Fitting a minibinder to a Flavobacteriaceae uracil-DNA glycosylase-like protein

How do you get a small helical protein to grip a surface where greasy side chains sit right beside acidic ones? Nonpolar groups gain from being covered, while charged groups give up water reluctantly and usually need a partner in return. That is the problem posed by this site on a uracil-DNA glycosylase-like domain-containing protein from Flavobacteriaceae.

The target sequence is: MERVSLDPVLPHNPTIFILGTKPGNLELRKQEYYANNGNSFWKIIYELTEEVFSKNYAERIDLLKRNHIAVWDIIESGERVKPGAQNVKNEIPNPVNEIVEMYPSVKQIIFNGQKAHDLYLKHFSKIEGIIYEVVLSTSPANTRFSFREKLNNWKETII

The starting binder, 65 residues long, is: MSVKHFIKKSKKYAKKENISQKFLEILIKVAKEFLADRSKSTPEEIEQVEKYLPIFEAKLAKKLQ

A model of the two together, with the target as the first chain:
């Protein structure tokens, strides 16, 4: 079992919890969420919050916290088939529901892509009173949709 | 979350024997954050956080052997 997870970004009173599957290798090396420049996550967040775009990670985390946005991933650890492989087997999930239940302010859980949604349901039951939504993945591997399409989808989904 | 809400949850989890390592790590981190910035906490509330922090640390140490 290899740990393939970052610590969650936890504002004091999160209203929204955004969940991906797991960080990529670059994200793990840097210890930064969505560090790949081809990932549209940060561009989308800055558009949604109408703030001036910054590449500084500390400023990005502060932006999430000011806007009551928590960020985490489903997978805590797993078995790599080969060294450096992107996918893992026999995953152990993070304690997502226990953490969400600590924060009564949470109204919405947003899955960054269908894979995160499916992994969540494999390991967890939905928490009563929370709105669950899937958004178009910000991963650079999602080439089916333009930046504008992803942005519009996120705008229409996040309350 | 408010320190009052954290204390309520801490009382619940202090009684539980089977808490995941990751969840204990997060509880400890949140407790330390309240102790590092006491501006929104009463002295009585800080005493409660100081009570629960070592309990979670002991549970974590037991899991690590």
């Amino acid at each position: 079992m290899e740990r393939v997870s970052l610590d969650p970004v936890l504002p004091h009173n999160p209203t929204i919890f955004i969940l991906g599957t797991k960080p990529g290798n670059l994200e793990l090396r840097k210890q930064e969420y969505y560090a790949n420049n081809g990932n549209s996550f940060w561009k989308i967040i800055y558009e949604l919050t109408e703030e001036v775009f910054s590449k500084n990670y500390a400023e990005r985390i502060d932006l999430l916290k000011r806007n009551h946005i928590a960020v985490w991933d489903i997978i805590e650890s797993g078995e790599r088939v080969k060294p450096g492989a992107q996918n893992v087997k026999n995953e152990i999930p993070n304690p997502v529901n226990e953490i969400v239940e600590m924060y009564p302010s949470v109204k919405q859980i947003i899955f960054n892509g269908q894979k995160a949604h499916d992994l969540y349901l494999k390991h967890f039951s939905k928490i009563e009173g929370i709105i669950y939504e899937v958004v178009l993945s910000t991963s650079p591997a999602n080439t089916r949709f333009s930046f504008r399409e992803k942005l519009n989808n996120w705008k229409e989904t996040i309350i | 979350m408010s320190v009052k809400h954290f204390i309520k949850k801490s009382k619940k989890y202090a009684k539980k024997e089977n808490i995941s390592q990751k969840f204990l790590e997060i509880l400890i981190k949140v407790a330390k954050e309240f102790l590092a910035d006491r501006s929104k906490s009463t002295p009585e509330e800080i005493e409660q956080v100081e009570k629960y922090l070592p309990i979670f640390e002991a549970k974590l140490a037991k899991k690590l052997q």

Every structure here is computed, as is every verdict on whether binding improves or suffers; nothing is measured.

The target offers a helix bearing E98, I99, E101 and M102, the strand residue W72, and loops that include D7, P8, H12, P95, Y103 and P104. The binder meets it with M1 at the chain's tip, H5 and F6 in helix 1, and K22, F23, I26 and L27 in helix 2. Each step mutates the best binder so far, called the reference, and is compared with it.

Does binding rise after K22→M + I26→V? No, it is predicted to fall. In helix 2, methionine still lies against target W72 and P95 but cannot keep lysine's salt bridge to target D7, and the binder's E25 now sits near that like charge. The smaller valine keeps target I99 and finds L10, while losing P8 and W72. Either mutation could be responsible, and the starting design remains the reference.

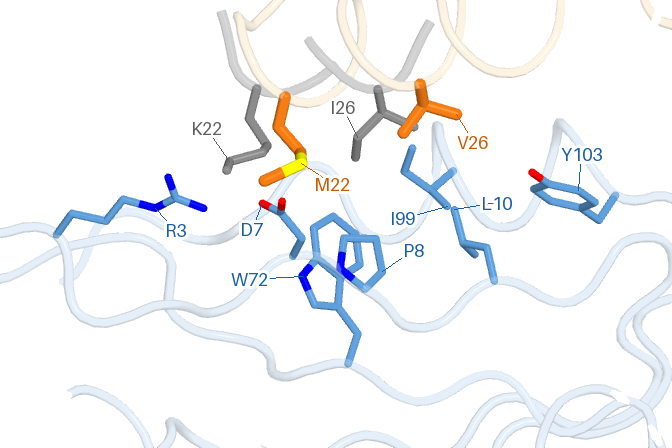
K22→M + I26→V near target D7, P8, W72 and I99, with old side chains in gray, new ones in orange and target residues in blue. Each close-up shows one of several predicted models, with close polar atoms joined by dashes; the text follows the consensus of the predictions, so the two can differ.

Does S20→N + V30→E render the binder less effective? Yes, less effective in the model. The loop residue S20 only grazes target P95 and E98, whereas asparagine settles against P95. Glutamate in helix 2 turns a faint contact with target Y103 into a hydrogen bond. Those gains may be outweighed by placing a charge beside a nonpolar patch, or by the binder's I26 slipping off target W72.

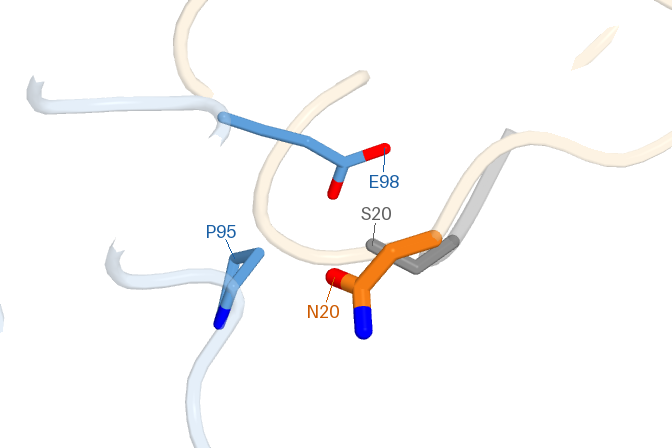
S20→N beside target P95 and E98.

In what direction, if any, would H5→W + I26→K move binding? Sharply downward, by prediction, with no dependable complex to inspect. Histidine had hydrogen-bonded to the backbone of target M102, and the bulkier tryptophan may not fit there. Lysine puts a charge where isoleucine had nestled among target P8, W72 and I99, a plausibly costly place for one.

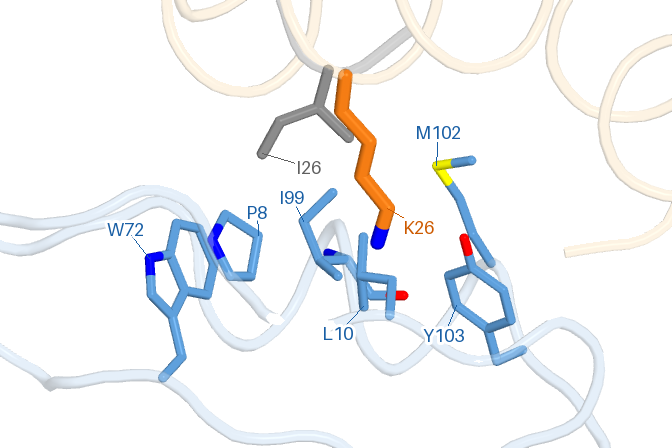
I26→K overlaid on the reference pose, near target P8, W72 and I99.

Is binding any stronger after S20→T + K22→A? No, the computed binding weakens. Threonine, like serine, hardly reaches the target. Alanine retains target P95 but is too short for W72 and has no charge to offer D7, which suggests that position 22 benefits from a substantial side chain.

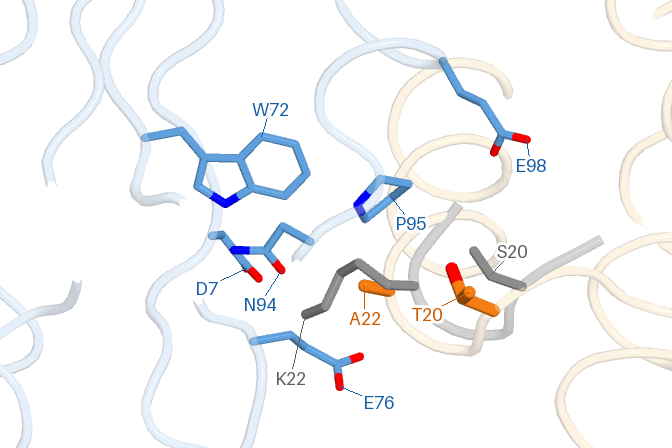
K22→A + S20→T near target D7, W72, P95 and E98.

Does F23→Y + I26→F make for a poorer binder? Yes, a poorer one is predicted. Tyrosine covers the same target residues as F23, namely P95, E98, I99 and M102, but its hydroxyl finds no hydrogen bond with them. Phenylalanine at 26 keeps target I99 and trades P8 and W72 for L10, M102 and Y103, while the binder's L27 loses target M102. This pair alone cannot tell us which ring is the problem.

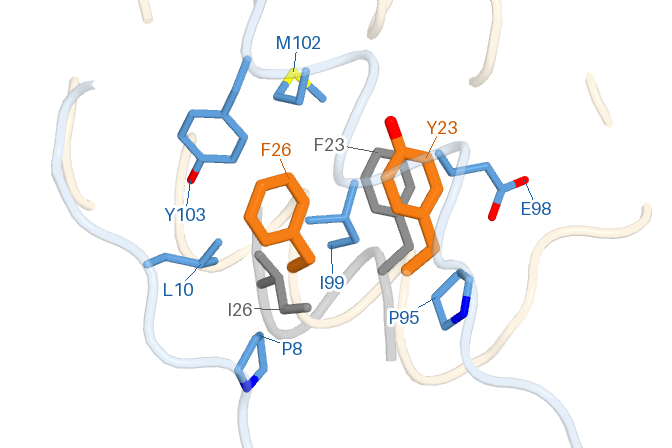
F23→Y + I26→F near target P95, I99, M102 and Y103.

Which way does K9→Q + K40→N move binding? Upward, according to the calculation, and this design becomes the reference. In helix 1, K9 only skims target E101 and M102, whereas glutamine rests against M102. A neutral amide may be easier than a charge to hold beside methionine. Position 40 is in a loop with no lasting target contact before or after, though a contribution from it cannot be excluded.

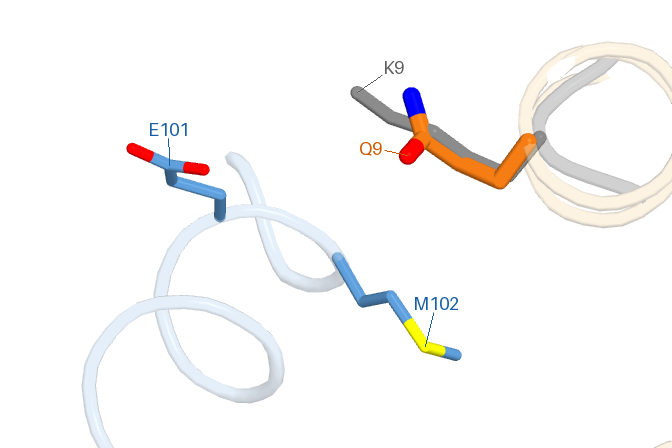
K9→Q beside target E101 and M102.

Does binding improve after F23→W + V30→E? No, it is expected to drop. Tryptophan reaches the same target residues as phenylalanine, and this time glutamate makes no stable contact. Nearby, the binder's F6 loses target M102, K22 loses target W72 and I26 loses target P8. Despite some new contacts elsewhere, the larger ring may be prying its neighbors away.

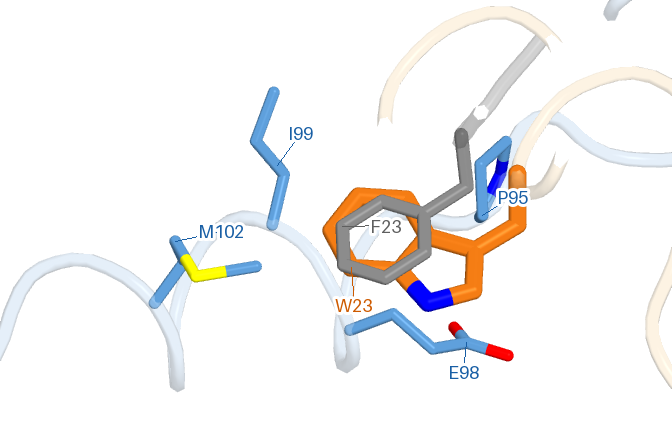
F23→W against target P95, E98, I99 and M102.

Does H5→V + Q9→Y leave the binder less effective? Yes, the model rates it less effective. Tyrosine stays against target M102 and adds a hydrogen bond to the target backbone at E101. Valine, however, cannot reproduce histidine's hydrogen bond and scarcely reaches target M102 or P104. The binder's F6 also leaves M102, so helix 1 seems to give up more than it gains.

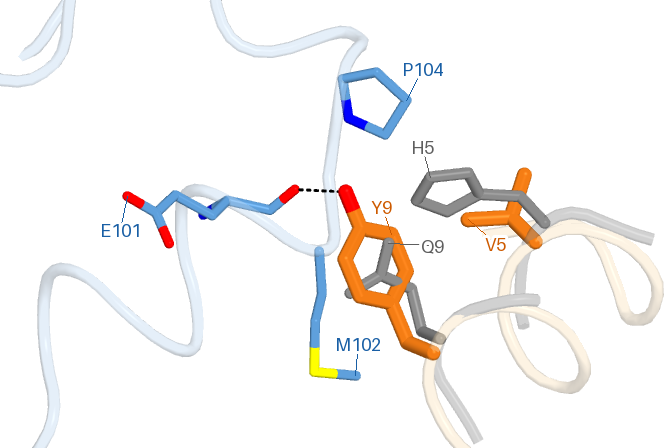
H5→V + Q9→Y near target E101, M102 and P104.

Where does M1→H + I26→V + L27→N take binding? Far downward in the prediction, which settles on no reliable arrangement. All three original side chains made nonpolar contacts: M1 with target M102 and Y103, I26 with target P8, W72 and I99, and L27 with target M102. Shrinking one and making the others polar probably removes too much greasy surface at once.

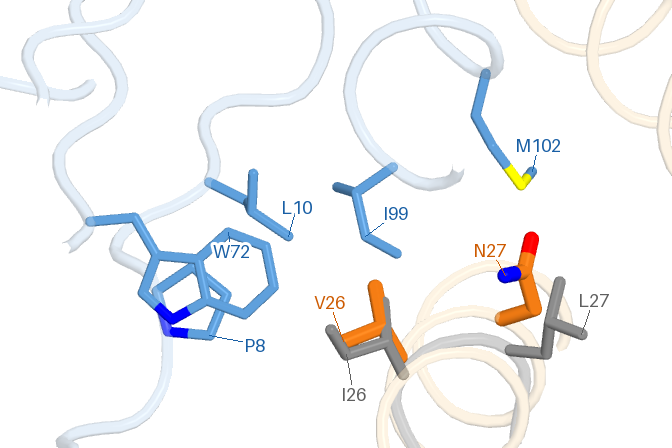
I26→V + L27→N near target P8, W72, I99 and M102.

Does binding go up after Q9→A + F23→Y + L64→F? No, predicted binding falls steeply, and the docking becomes uncertain. Alanine removes most of the side chain that touched target M102, and tyrosine again brings a hydroxyl to a largely nonpolar spot. L64, in helix 3, had no persistent target contact, so any effect there is presumably indirect.

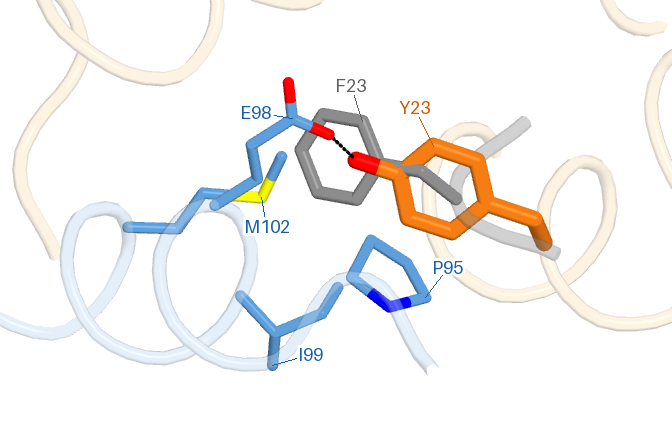
F23→Y near target P95, E98, I99 and M102.

Does S20→T + V30→P weaken the binder? Yes, greatly by computation, leaving no trustworthy binding geometry. Both original residues only brush the target, S20 at P95 and E98 and V30 at Y103, so lost contacts explain little. Proline cannot donate a helical backbone hydrogen bond and may distort helix 2, which carries much of the interface.

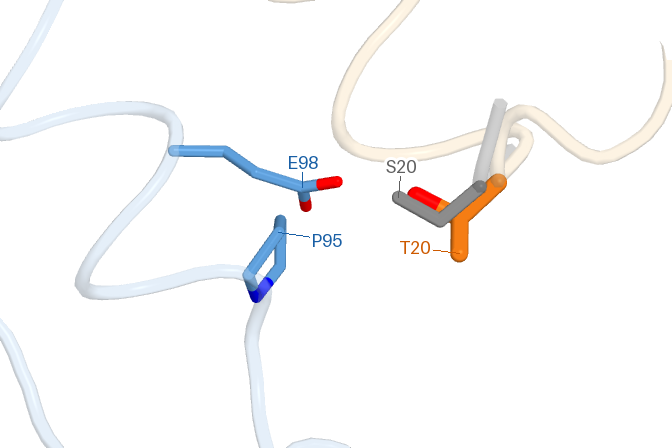
S20→T beside target P95 and E98.

In what direction would I26→L + L27→R shift binding? Strongly downward, says the model, which cannot place the binder with confidence. Leucine preserves the greasy character of position 26, although it branches differently. Arginine replaces a leucine lying against target M102 with a long, charged group, making it the likelier culprit, though neither is tested alone.

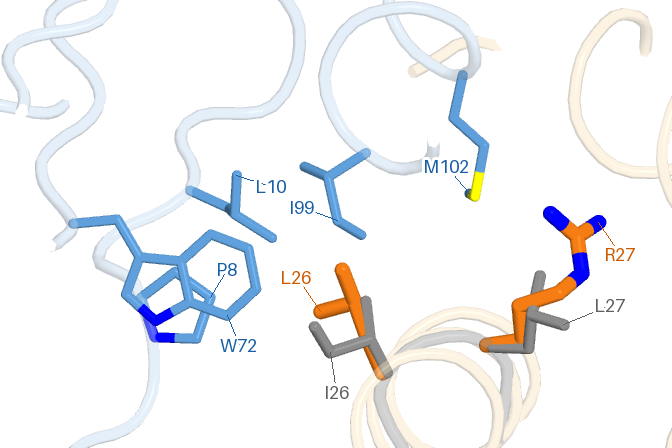
I26→L + L27→R overlaid on the reference pose, near target W72, I99 and M102.

Does binding strengthen after F6→W + Y13→N? No, the prediction is weaker binding. Tryptophan keeps phenylalanine's contact with target M102 without reaching any new partner. Farther along helix 1, asparagine swaps tyrosine's glancing contact with target E98 for an equally faint one with M102. The contacts offer no clear explanation for the decline.

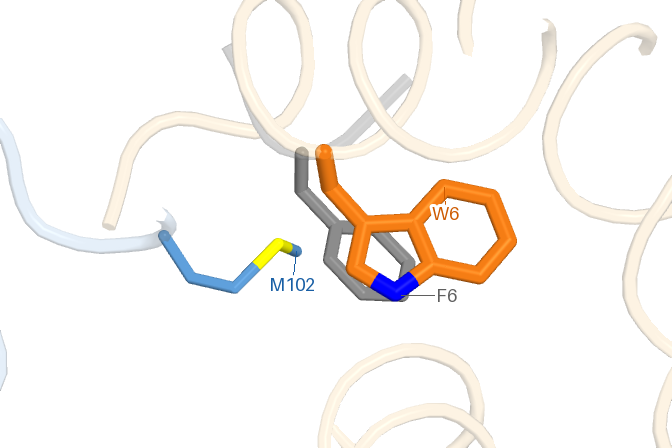
F6→W against target M102.

Is the binder less effective with F6→Y + F23→Y? Yes, far less in the model, and no convincing complex forms. Both phenylalanines lean on target M102, and each mutation adds just a hydroxyl, which is costly to bury without a partner. Every design containing Y23 has now fared worse than its reference, though always with other mutations present.

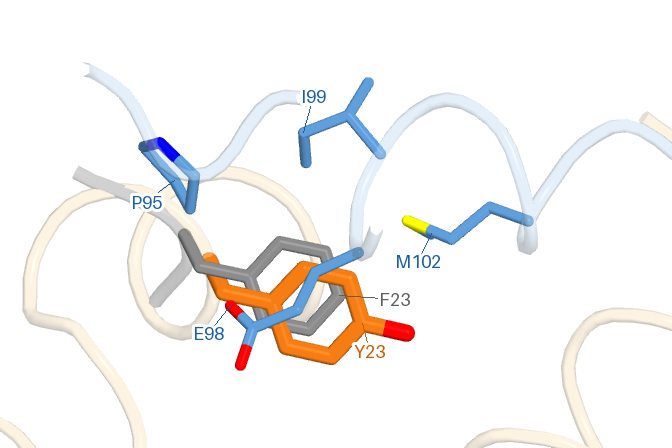
F23→Y with target P95, E98, I99 and M102 around it.

Which way does M1→I + K22→R + I26→F send binding? Upward by a large predicted margin, and all three mutations enter the reference. Isoleucine keeps target M102 and Y103 but loses the backbone hydrogen bond to target H12. Arginine preserves lysine's contacts with target S5, D7, W72 and P95 and adds hydrogen bonds to N94 and the L6 backbone, although it approaches the target's positive R3. Phenylalanine leaves target P8 and W72 to span I99, M102 and Y103.

Meanwhile, the binder's K12 gains a salt bridge to target E101, and H5 moves its hydrogen bond from the target backbone at M102 to that at E101. No single mutation can claim the gain, but F26 evidently can work here, so its earlier setback may have come from its pairing with Y23.

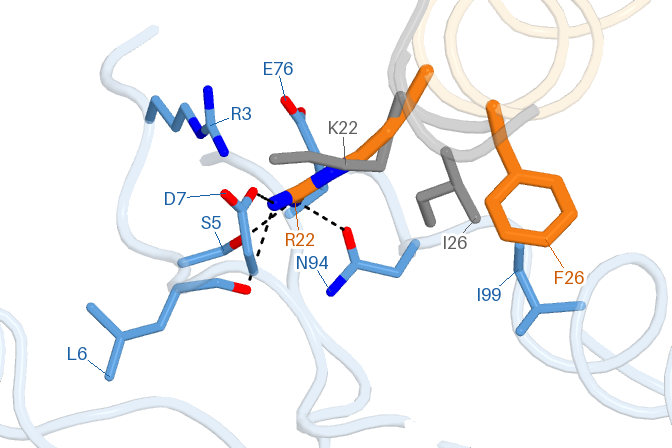
K22→R + I26→F near target R3, S5, L6, D7, N94 and I99.

Does binding climb after R22→Y + F23→K? No, computed binding plunges, with no credible placement of the binder. Tyrosine gives up arginine's salt bridge to target D7. Lysine replaces the ring covering target P95, I99 and M102 with a flexible, charged chain, which probably suits that patch poorly even with target E98 nearby.

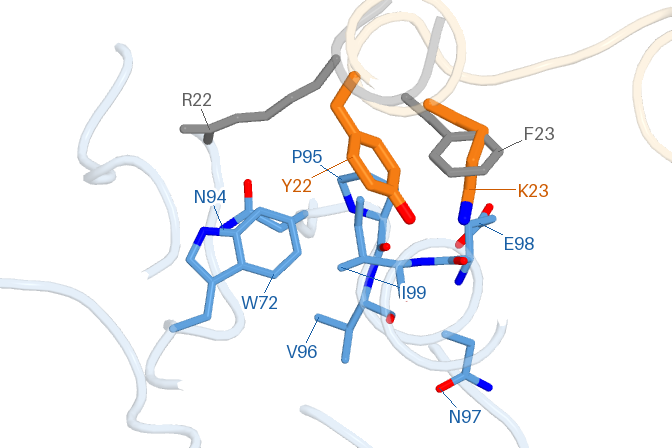
R22→Y + F23→K overlaid on the reference pose, near target W72, P95, E98 and I99.

Does Q9→M + K12→H + F26→W make the binder less effective? Yes, much less by prediction, and its position on the target is unresolved. Methionine looks compatible with target M102, which glutamine touched. But histidine is mostly neutral, a poor substitute in the salt bridge to target E101, and tryptophan may be too large for the space by target I99, M102 and Y103.

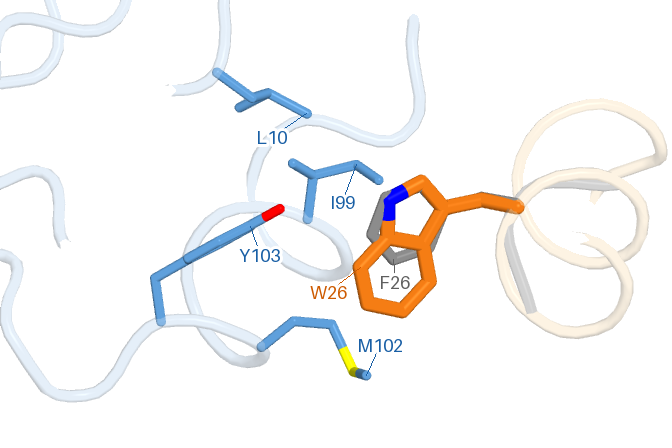
F26→W overlaid on the reference pose, near target L10, I99, M102 and Y103.

In what direction, if any, does I1→M + R22→Y move binding? Upward in the model, making this the reference. With methionine back, the backbone hydrogen bond to target H12 returns. Tyrosine sheds arginine's hydrogen bonds and salt bridge, along with its like-charge approach to target R3, and spreads across target P8, W72, P95 and I99. The mutations cannot be separated, but the D7 salt bridge appears dispensable, and K23 now looks the likelier cause of the earlier collapse with Y22.

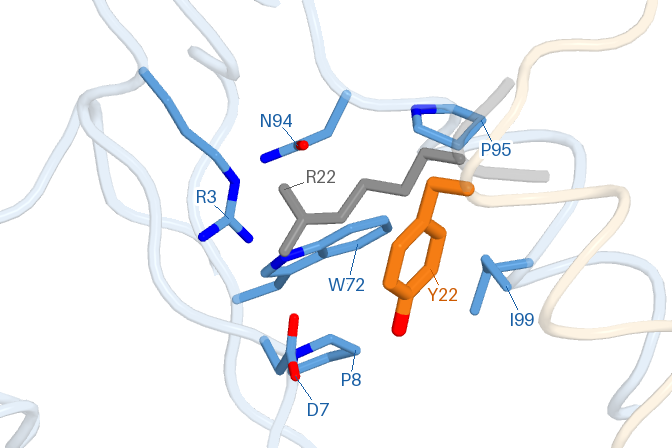
R22→Y near target R3, D7, P8, W72, P95 and I99.

That design is the best overall, with a confidently modelled interface and far better predicted binding than the start. It carries K9→Q + K22→Y + I26→F + K40→N, and its sequence is: MSVKHFIKQSKKYAKKENISQYFLEFLIKVAKEFLADRSNSTPEEIEQVEKYLPIFEAKLAKKLQ

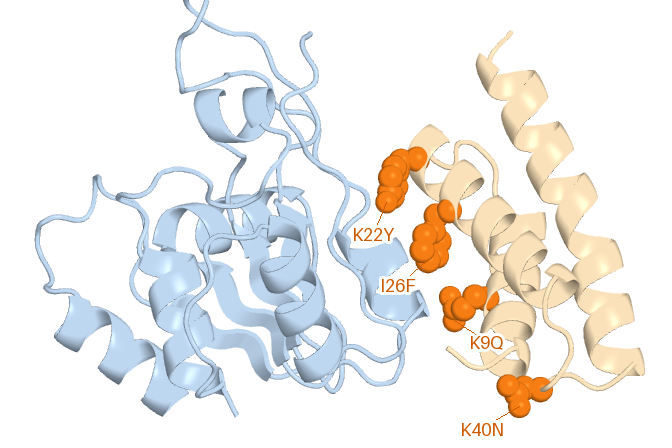
The final complex, with the target in pale blue, the binder in pale orange and the side chains that differ from the start as orange spheres.

What does this target want? The predictions favor a nonpolar cover around target I99 and M102, supplied by the binder's M1, F6, F23, F26 and L27. At binder position 22 they favor a large side chain, either tyrosine lying across target P8, W72 and P95 or arginine engaging the nearby polar groups. Around the rim they favor H5 hydrogen-bonding to the target backbone, a neutral Q9 against target M102, K12 paired with target E101, and Y13 against target E98.

Because the mutations come in groups, the warnings are inferences. The predictions disfavor charged or polar replacements at binder positions 23, 26 and 27, tyrosine at 6 or 23, tryptophan at 5, 6, 23 or 26, small side chains at 22 or 26, and glutamate or proline at 30. Overall, they favor well-fitted greasy side chains in the middle, with charges and hydrogen bonds kept to the edge.